Researcher: A glutamate stands out at this site, an acidic side chain right beside an isoleucine on a target strand. The target is a peptidase S24/S26A/S26B/S26C domain-containing protein from Porphyromonas, possibly just one domain of it.

The target sequence is MSVFLDREASHRYQLFCVRDDSMTDGTCDSLCIGDILLCREVFREDWTHGLIGRYPNVVVVTEEGILLRRLTKHDRKQETISLHSLNRGDEDRTIALQDVKAFFYVERLIERHLSQW

The starting minibinder, 71 residues long, is SPPEILRPFLLREGDGLSLYYARRDERGEVAYLRFSPDGRLTRISEAEFRAAFAEAERQGMLDNFRHLPRQ

This is the structural model for those sequences.
């Protein structure tokens, strides 16, 4: 009981709505415009534990905006992450963690509509 | 355009946690939703949403979804 409550109290979530086709590749792995995603924040103090894990899709908040990507590499020595868009080729972007304002795993697709938005 | 997500929160209900949120489409229409512990998403009334929000506030459960700074 107390362990569950401690984890619950420390977890921070956000809902993100997919707004572009950067993760749309026509496969079942796609995240499509209008999808609503439940995302769990990884606090900055935990980034040193390695960010590659069970959830390959991530939301990265930077000063320039919000990126929805597949996390392909975490270079802990250089303190960088490499991010891959499923759409428009496979060129990775490498971002310094000092430029990341918040980092989330995409844990679940909670809503997808067949109707127009 | 994709909808705007409004006021998401968690609520302890029985033996699990439910997620509530509202969304507003481009025409200003608002839907209220409950995502249950068993993974079902259902539409609910505004009255049910407001009651759930009040209960989540009473439970102290409103801090799990805070606004991101500098979006």
């Amino acid at each position: 009981m107390s362990v569950f409550l401690d984890r619950e109290a420390s977890h921070r979530y956000q809902l993100f709505c997919v707004r572009d086709d950067s993760m749309t590749d026509g496969t079942c792995d796609s995240l499509c415009i209008g999808d609503i995603l439940l995302c769990r924040e990884v606090f900055r103090e935990d980034w040193t534990h390695g960010l590659i894990g069970r959830y390959p899709n991530v939301v990265v908040v930077t000063e320039e905006g919000i990126l929805l990507r597949r996390l392909t590499k975490h270079d802990r020595k250089q303190e960088t992450i490499s991010l891959h868009s499923l759409n428009r080729g496979d060129e990775d972007r490498t971002i310094a963690l000092q430029d990341v304002k918040a980092f989330f795993y995409v844990e679940r697709l909670i809503e997808r509509h067949l109707s127009q938005w | 355009s994709p909808p705007e997500i409004l006021r998401p929160f968690l609520l302890r209900e029985g033996d699990g946690l439910s997620l509530y949120y509202a969304r507003r489409d481009e025409r200003g229409e608002v839907a209220y939703l409950r995502f249950s512990p068993d993974g079902r998403l259902t539409r609910i009334s505004e009255a049910e949403f407001r009651a759930a929000f009040a209960e989540a506030e009473r439970q102290g459960m409103l801090d799990n979804f805070r606004h991101l700074p500098r979006q």

Modeller: That is the target's Glu111, which meets the binder's Tyr21, Arg23 and Leu41. Nearby, target Tyr13, Leu15 and Ile36 offer a largely nonpolar surface. All structures and binding effects here are computed estimates, with no experimental test behind them. Each candidate is compared with the template, the best design up to that point.

Researcher: What does p.Pro3Tyr do? The binder's loop proline touches target Cys17 and Trp117, and its backbone hydrogen-bonds to Arg19.

Modeller: It gives a better predicted binder and becomes the template. Tyr3 keeps the Cys17 and Arg19 interactions, reaches target Ile36 and hydrogen-bonds to His113, though both it and binder Arg23 lose Trp117. A long ring with a polar tip probably suits this mixed surface.

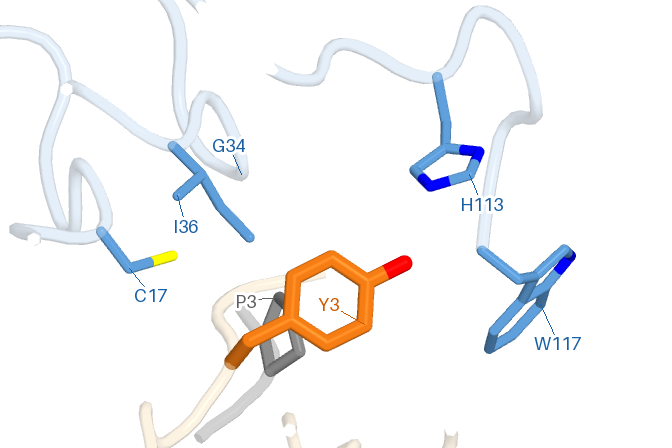
The p.Pro3Tyr site with target Cys17, Ile36, His113 and Trp117, showing the old side chain in gray, the new in orange and target residues in blue. Throughout, dashed lines are the polar contacts of just the one model drawn; some don't hold up in repeat predictions, and the text doesn't count them.

Researcher: And p.Asp63Glu? This loop aspartate hydrogen-bonds through its backbone to target Arg12.

Modeller: The mutation is computed to be neutral, so the template stays. Glu63 has no lasting target contact, suggesting that bond contributes little.

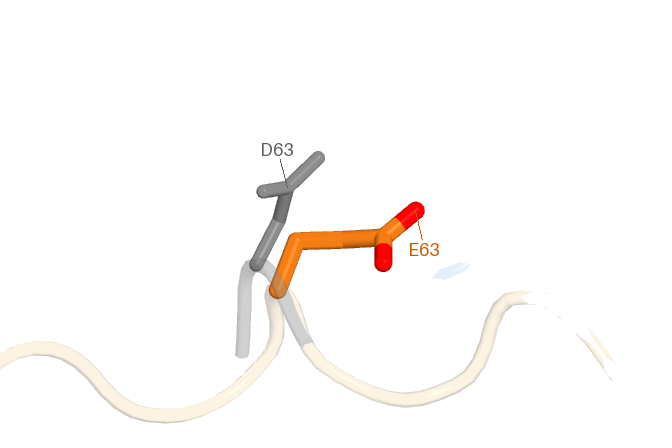
The p.Asp63Glu site, with no target residue close enough to draw.

Researcher: What about p.Pro37Trp with p.Arg66Tyr? Both are in loops: Pro37 grazes target Ser2 and Val3, while Arg66 lies against target Arg12 and makes a backbone hydrogen bond to Gln14.

Modeller: This candidate is a far poorer predicted binder and is dropped. It cannot be placed reliably on the target. The aromatic rings may be hard to accommodate, but neither can be blamed individually.

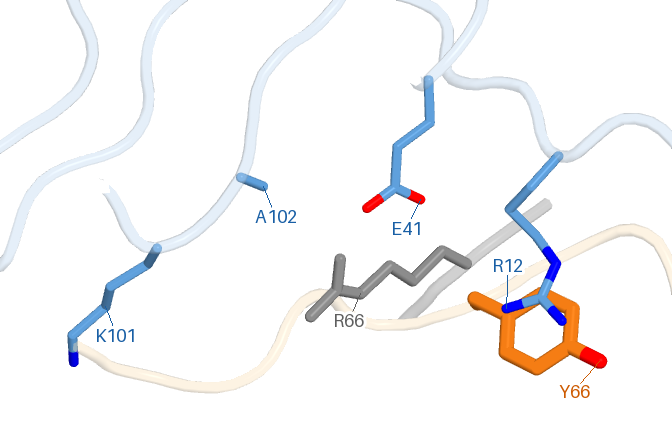
The p.Arg66Tyr variant laid onto the earlier design's pose, with target Arg12, Glu41, Lys101 and Ala102.

Researcher: How does p.Leu19Tyr fare with p.Gln71Gly? Leu19, on the binder's second strand, touches target Phe4 and Leu15, and the terminal Gln71 touches Ile66.

Modeller: The pair is computed to be strongly unfavorable, and the template holds. No dependable binding arrangement emerges. Tyrosine might crowd a nonpolar spot, and glycine removes a side chain, so either could matter.

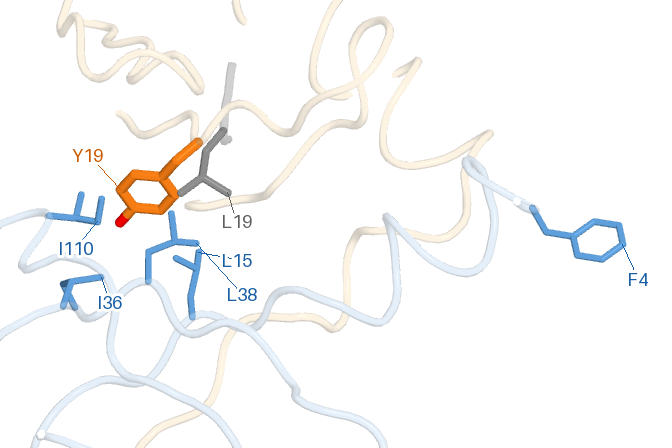
The p.Leu19Tyr site with target Phe4, Leu15, Ile36, Leu38 and Ile110.

Researcher: Take p.Tyr21Trp and p.Leu41Phe, both on strands. Tyr21 rests on target Leu15 and Ile110 and hydrogen-bonds to Glu111, which Leu41 also touches.

Modeller: A poorer predicted binder results, and it is not kept. The packing at both positions survives, but the Glu111 hydrogen bond goes, and binder Phe35 leaves Ile110. A new bond from binder Arg12 to the backbone of target Arg7 does not compensate. Losing the tyrosine hydroxyl is a plausible cause, though not an isolated one.

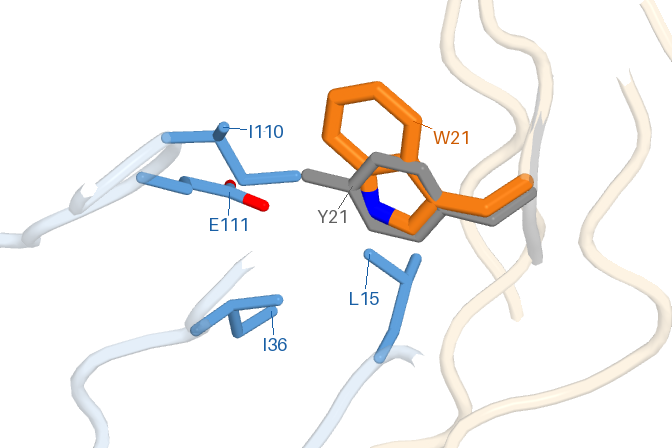
The p.Tyr21Trp site with target Leu15, Ile36, Ile110 and Glu111.

Researcher: Now p.Pro2Ile, p.Pro8Met and p.Leu10Phe. Pro2 meets target Arg19 and Ile33. On the binder's first strand, Pro8 meets target Leu15, and Leu10 meets Phe4 and Tyr13.

Modeller: Together they are computed to be favorable and form the new template. Ile2 keeps the same partners, Met8 adds target Tyr13 and Gln14, and Phe10 adds Ser10. Broader nonpolar coverage may outweigh the backbone hydrogen bonds that binder Asn64 loses, but the credit belongs to the set.

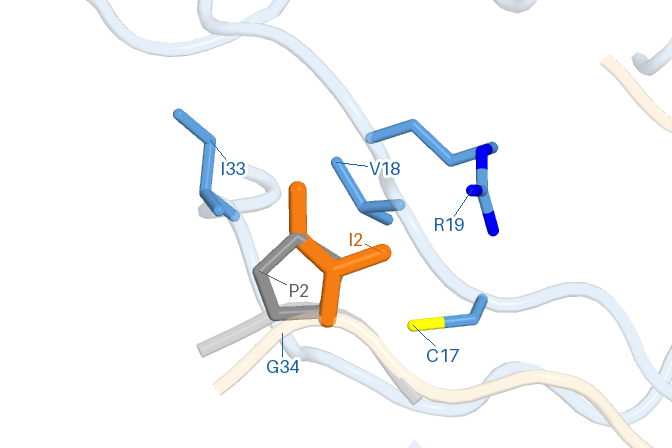
The p.Pro2Ile site with target Cys17, Arg19 and Ile33.

Researcher: With that loop asparagine now lacking a steady partner, what does p.Asn64Gln do?

Modeller: Predicted binding is essentially unchanged, and Asn64 stays. The longer glutamine reaches target His11, apparently to little effect.

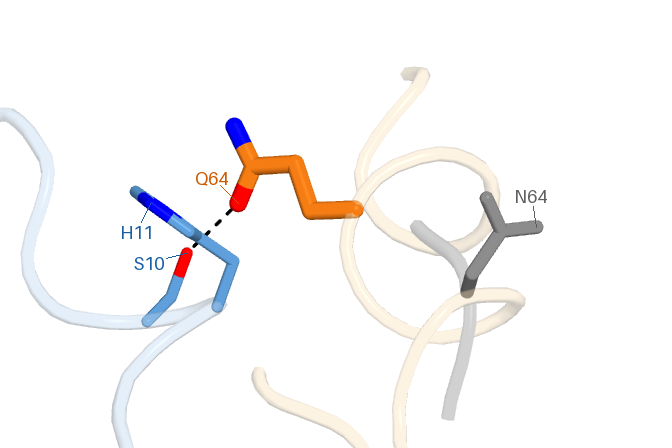
The p.Asn64Gln site with target Ser10 and His11, the old binder laid onto the new pose.

Researcher: Consider p.Met8Ala with p.Pro69Tyr. Met8 spans target Tyr13, Gln14 and Leu15, while Pro69, in the binder's tail, only brushes Val61 and Ile66.

Modeller: This is a better predicted binder, and both mutations enter the template. The pose shifts. Ala8 touches only Leu15, while Tyr69 settles against target Val61, Ala102 and Phe104 and makes a backbone hydrogen bond to Gln14. Binder Asn64 bonds to the target backbone again, though binder Leu19 and Phe35 lose contacts near the target's N-terminus. The ring may anchor the tail while alanine makes room, but their effects cannot be separated.

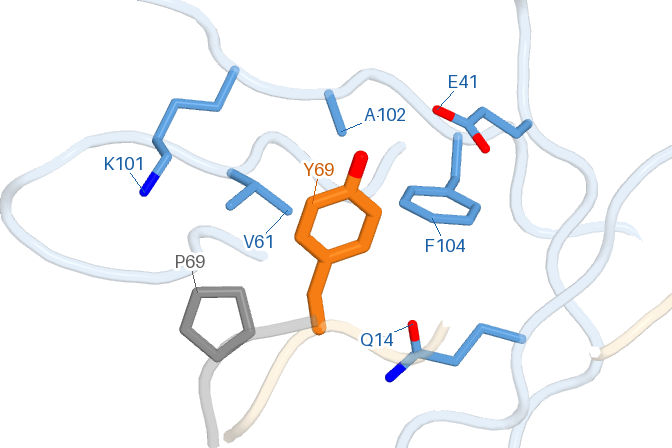
The p.Pro69Tyr site with target Gln14, Val61, Ala102 and Phe104, the old binder laid onto the new pose.

Researcher: What of p.Phe10Leu, p.Leu17Ala and p.Gln71Arg? Phe10 touches target Phe4 and Tyr13, and strand residue Leu17 also touches Phe4. Gln71 now lies along target Phe16, Cys17 and Arg19, hydrogen-bonding to the Cys17 backbone.

Modeller: The combination is computed to be very unfavorable and is discarded. Ala17 still reaches Phe4, but Leu10 and Arg71 disengage, and binder Leu19 loses target Ile110. Smaller side chains may loosen the packing, and Arg71 could be repelled by target Arg19.

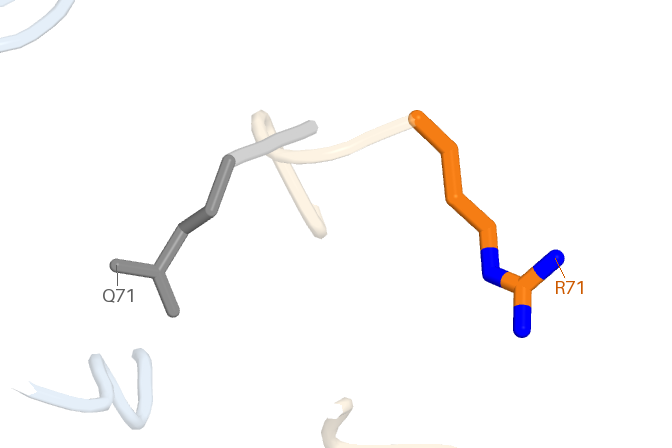
The p.Gln71Arg site, the old binder laid onto the new pose, with no target residue close enough to draw.

Researcher: And p.Arg23Leu? This arginine, on the binder's second strand, lies against target Glu111 and forms a salt bridge with it.

Modeller: That mutation alone makes a much poorer predicted binder, so Arg23 remains. The candidate has no trustworthy pose. Leucine cannot pair with a carboxylate, so the missing charge is the likely reason.

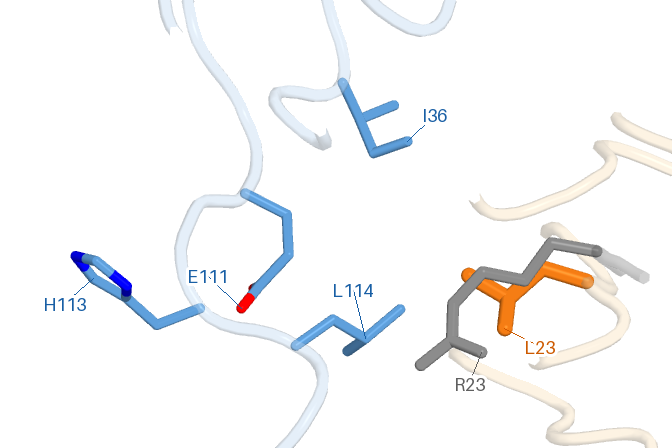
The p.Arg23Leu site with target Ile36, Glu111, His113 and Leu114.

Researcher: How about p.Arg23Thr, replacing that same Glu111 partner with something small and polar?

Modeller: It is computed to be unfavorable, though less so than leucine, and is set aside. Thr23 merely skims target Ile36, and the salt bridge is gone. Some contacts appear elsewhere, but binder Ile2 loses target Ile33 and binder Tyr3 loses its bond to Arg19. Polarity seems no substitute for reach and positive charge.

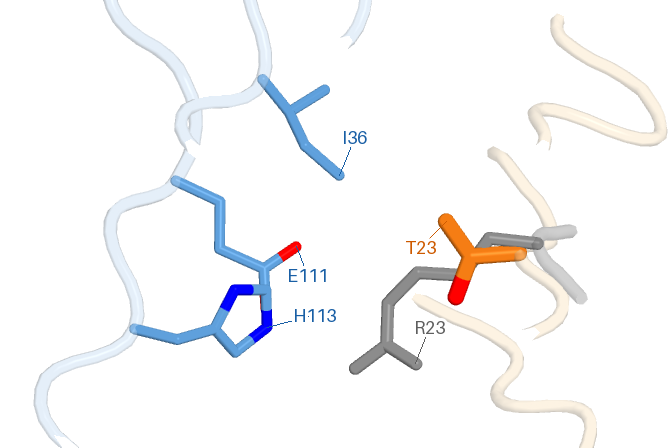
The p.Arg23Thr site with target Ile36, Glu111 and His113.

Researcher: What happens with p.Ile5Arg and p.Pro37Val? Ile5, on the first strand, sits against target Leu15 and Ile36, and Pro37 lightly touches Met1 and Ser2.

Modeller: They yield a far poorer predicted binder, leaving the template in place. The pose moves: Arg5 lies by target Gln14 and Phe16, and Val37 bonds backbone to backbone with Val3. Binder Glu4 gains a salt bridge to target Arg19, but binder Ile2 loses its partners and Tyr3 leaves Cys17. A charge on the nonpolar patch may drive this, although valine could contribute.

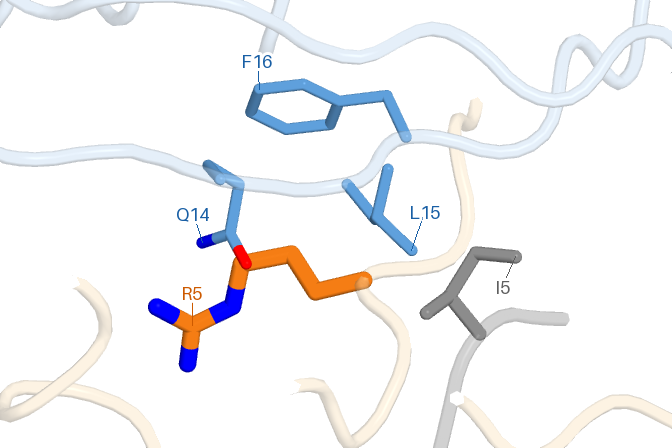
The p.Ile5Arg site with target Gln14, Leu15 and Phe16, the old binder laid onto the new pose.

Researcher: Ile2, in the binder's opening loop, contacts target Arg19 and Ile33. What does p.Ile2Glu do?

Modeller: The swap is computed to be unfavorable, so isoleucine stays. Glu2 touches Arg19 without forming a salt bridge and gives up Ile33, and contacts gained elsewhere do not offset this. Nonpolar packing, which proline also supplies, appears more useful here than an opposite charge.

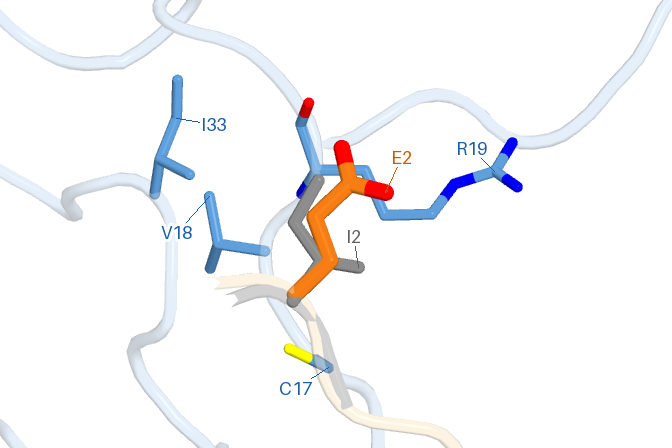
The p.Ile2Glu site with target Cys17, Val18, Arg19 and Ile33.

Researcher: And p.Leu68Phe, where the tail leucine leans on target Gln14?

Modeller: It is neither a better nor a poorer predicted binder, and the template stands. Phe68 meets the same glutamine, which probably offers a larger ring little more. Binder Phe10 picks up target Leu38, and binder Asn64 bonds to the Ala9 backbone, without evident benefit.

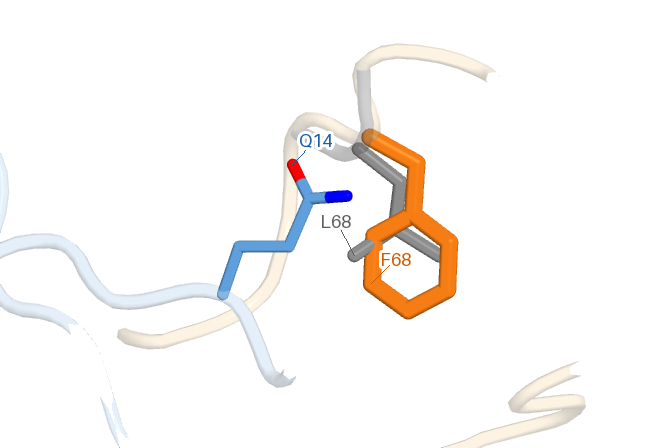
The p.Leu68Phe site with target Gln14.

Researcher: What about p.Arg23Phe with p.Asn64Ser? Arg23 pairs with target Glu111, while Asn64 hydrogen-bonds to the backbone of target Glu8, His11 and Tyr13.

Modeller: These are computed to be highly unfavorable and are not adopted. The binder's position becomes uncertain. Losing the salt bridge could suffice, given the other Arg23 mutations, so serine's share is unknown.

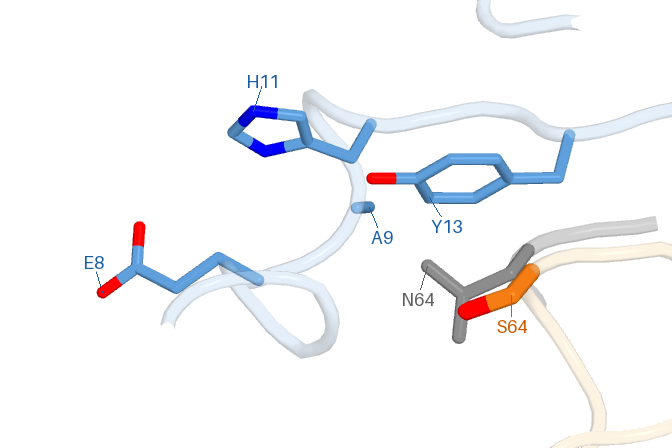
The p.Asn64Ser site with target Glu8, Ala9, His11 and Tyr13.

Researcher: And p.Phe10Gln with p.Arg12Met? Phe10 sits against target Phe4 and Tyr13, while the binder's Arg12, on the same strand, has no regular contact.

Modeller: The candidate is a much poorer predicted binder and is rejected. Gln10 hardly reaches Tyr13, Met12 stays unengaged, and binder Tyr3, Leu17 and Leu19 lose target Cys17, Phe4 and Ile110, respectively. Putting an amide among aromatic rings is the likelier cause, though methionine may act indirectly.

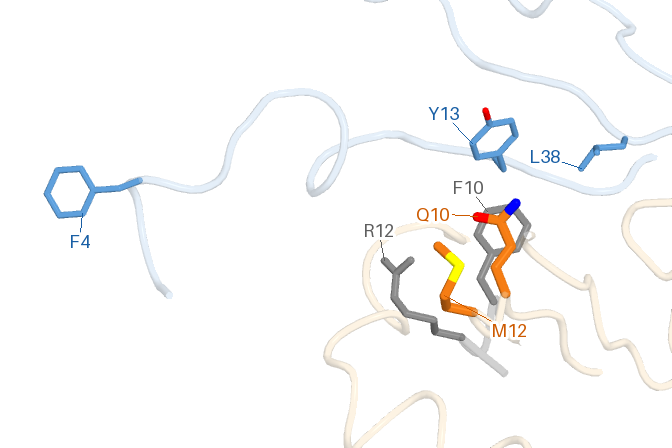
The p.Phe10Gln and p.Arg12Met sites with target Phe4, Tyr13 and Leu38.

Researcher: Which design comes out best?

Modeller: The template carrying p.Pro2Ile, p.Pro3Tyr, p.Pro8Ala, p.Leu10Phe and p.Pro69Tyr. It is a far better predicted binder than the start, with a confidently modelled interface.

Its sequence is SIYEILRAFFLREGDGLSLYYARRDERGEVAYLRFSPDGRLTRISEAEFRAAFAEAERQGMLDNFRHLYRQ

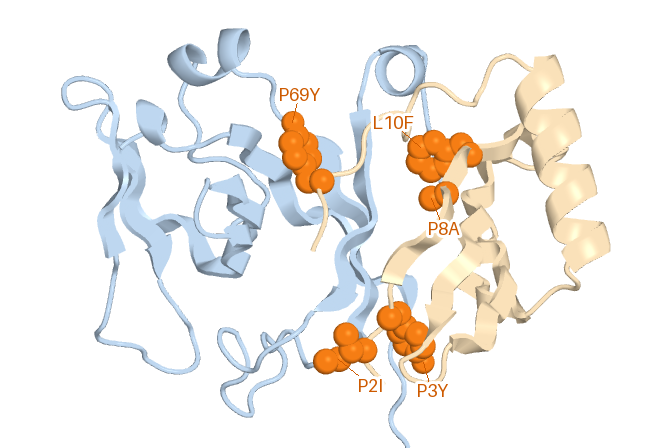
The whole final complex, with the target pale blue, the binder pale orange and side chains that differ from the start as orange spheres.

Researcher: So what does this target want from a binder?

Modeller: The predictions favor a long, positive side chain at binder position 23 for target Glu111, with Tyr21 hydrogen-bonding alongside. They also favor tyrosine at position 3, bridging target Cys17, Ile36 and His113, and nonpolar packing at position 2 against Ile33. Single mutations support positions 2, 3 and 23 directly.

Combined mutations suggest keeping binder Ile5 on target Leu15 and Ile36, a hydrophobic residue such as Phe10 against Phe4 and Tyr13, and an aromatic Tyr69 against Val61, Ala102 and Phe104, with a small residue sufficient at position 8. Binder Phe35, Asn64, Phe65 and Gln71 round out the modelled interface.

The predictions argue against removing the charge at 23, putting charged or polar groups at 2, 5 or 10 and, less certainly, enlarging Leu19 or Tyr21. Conservative swaps at 63, 64 and 68 bring no predicted gain.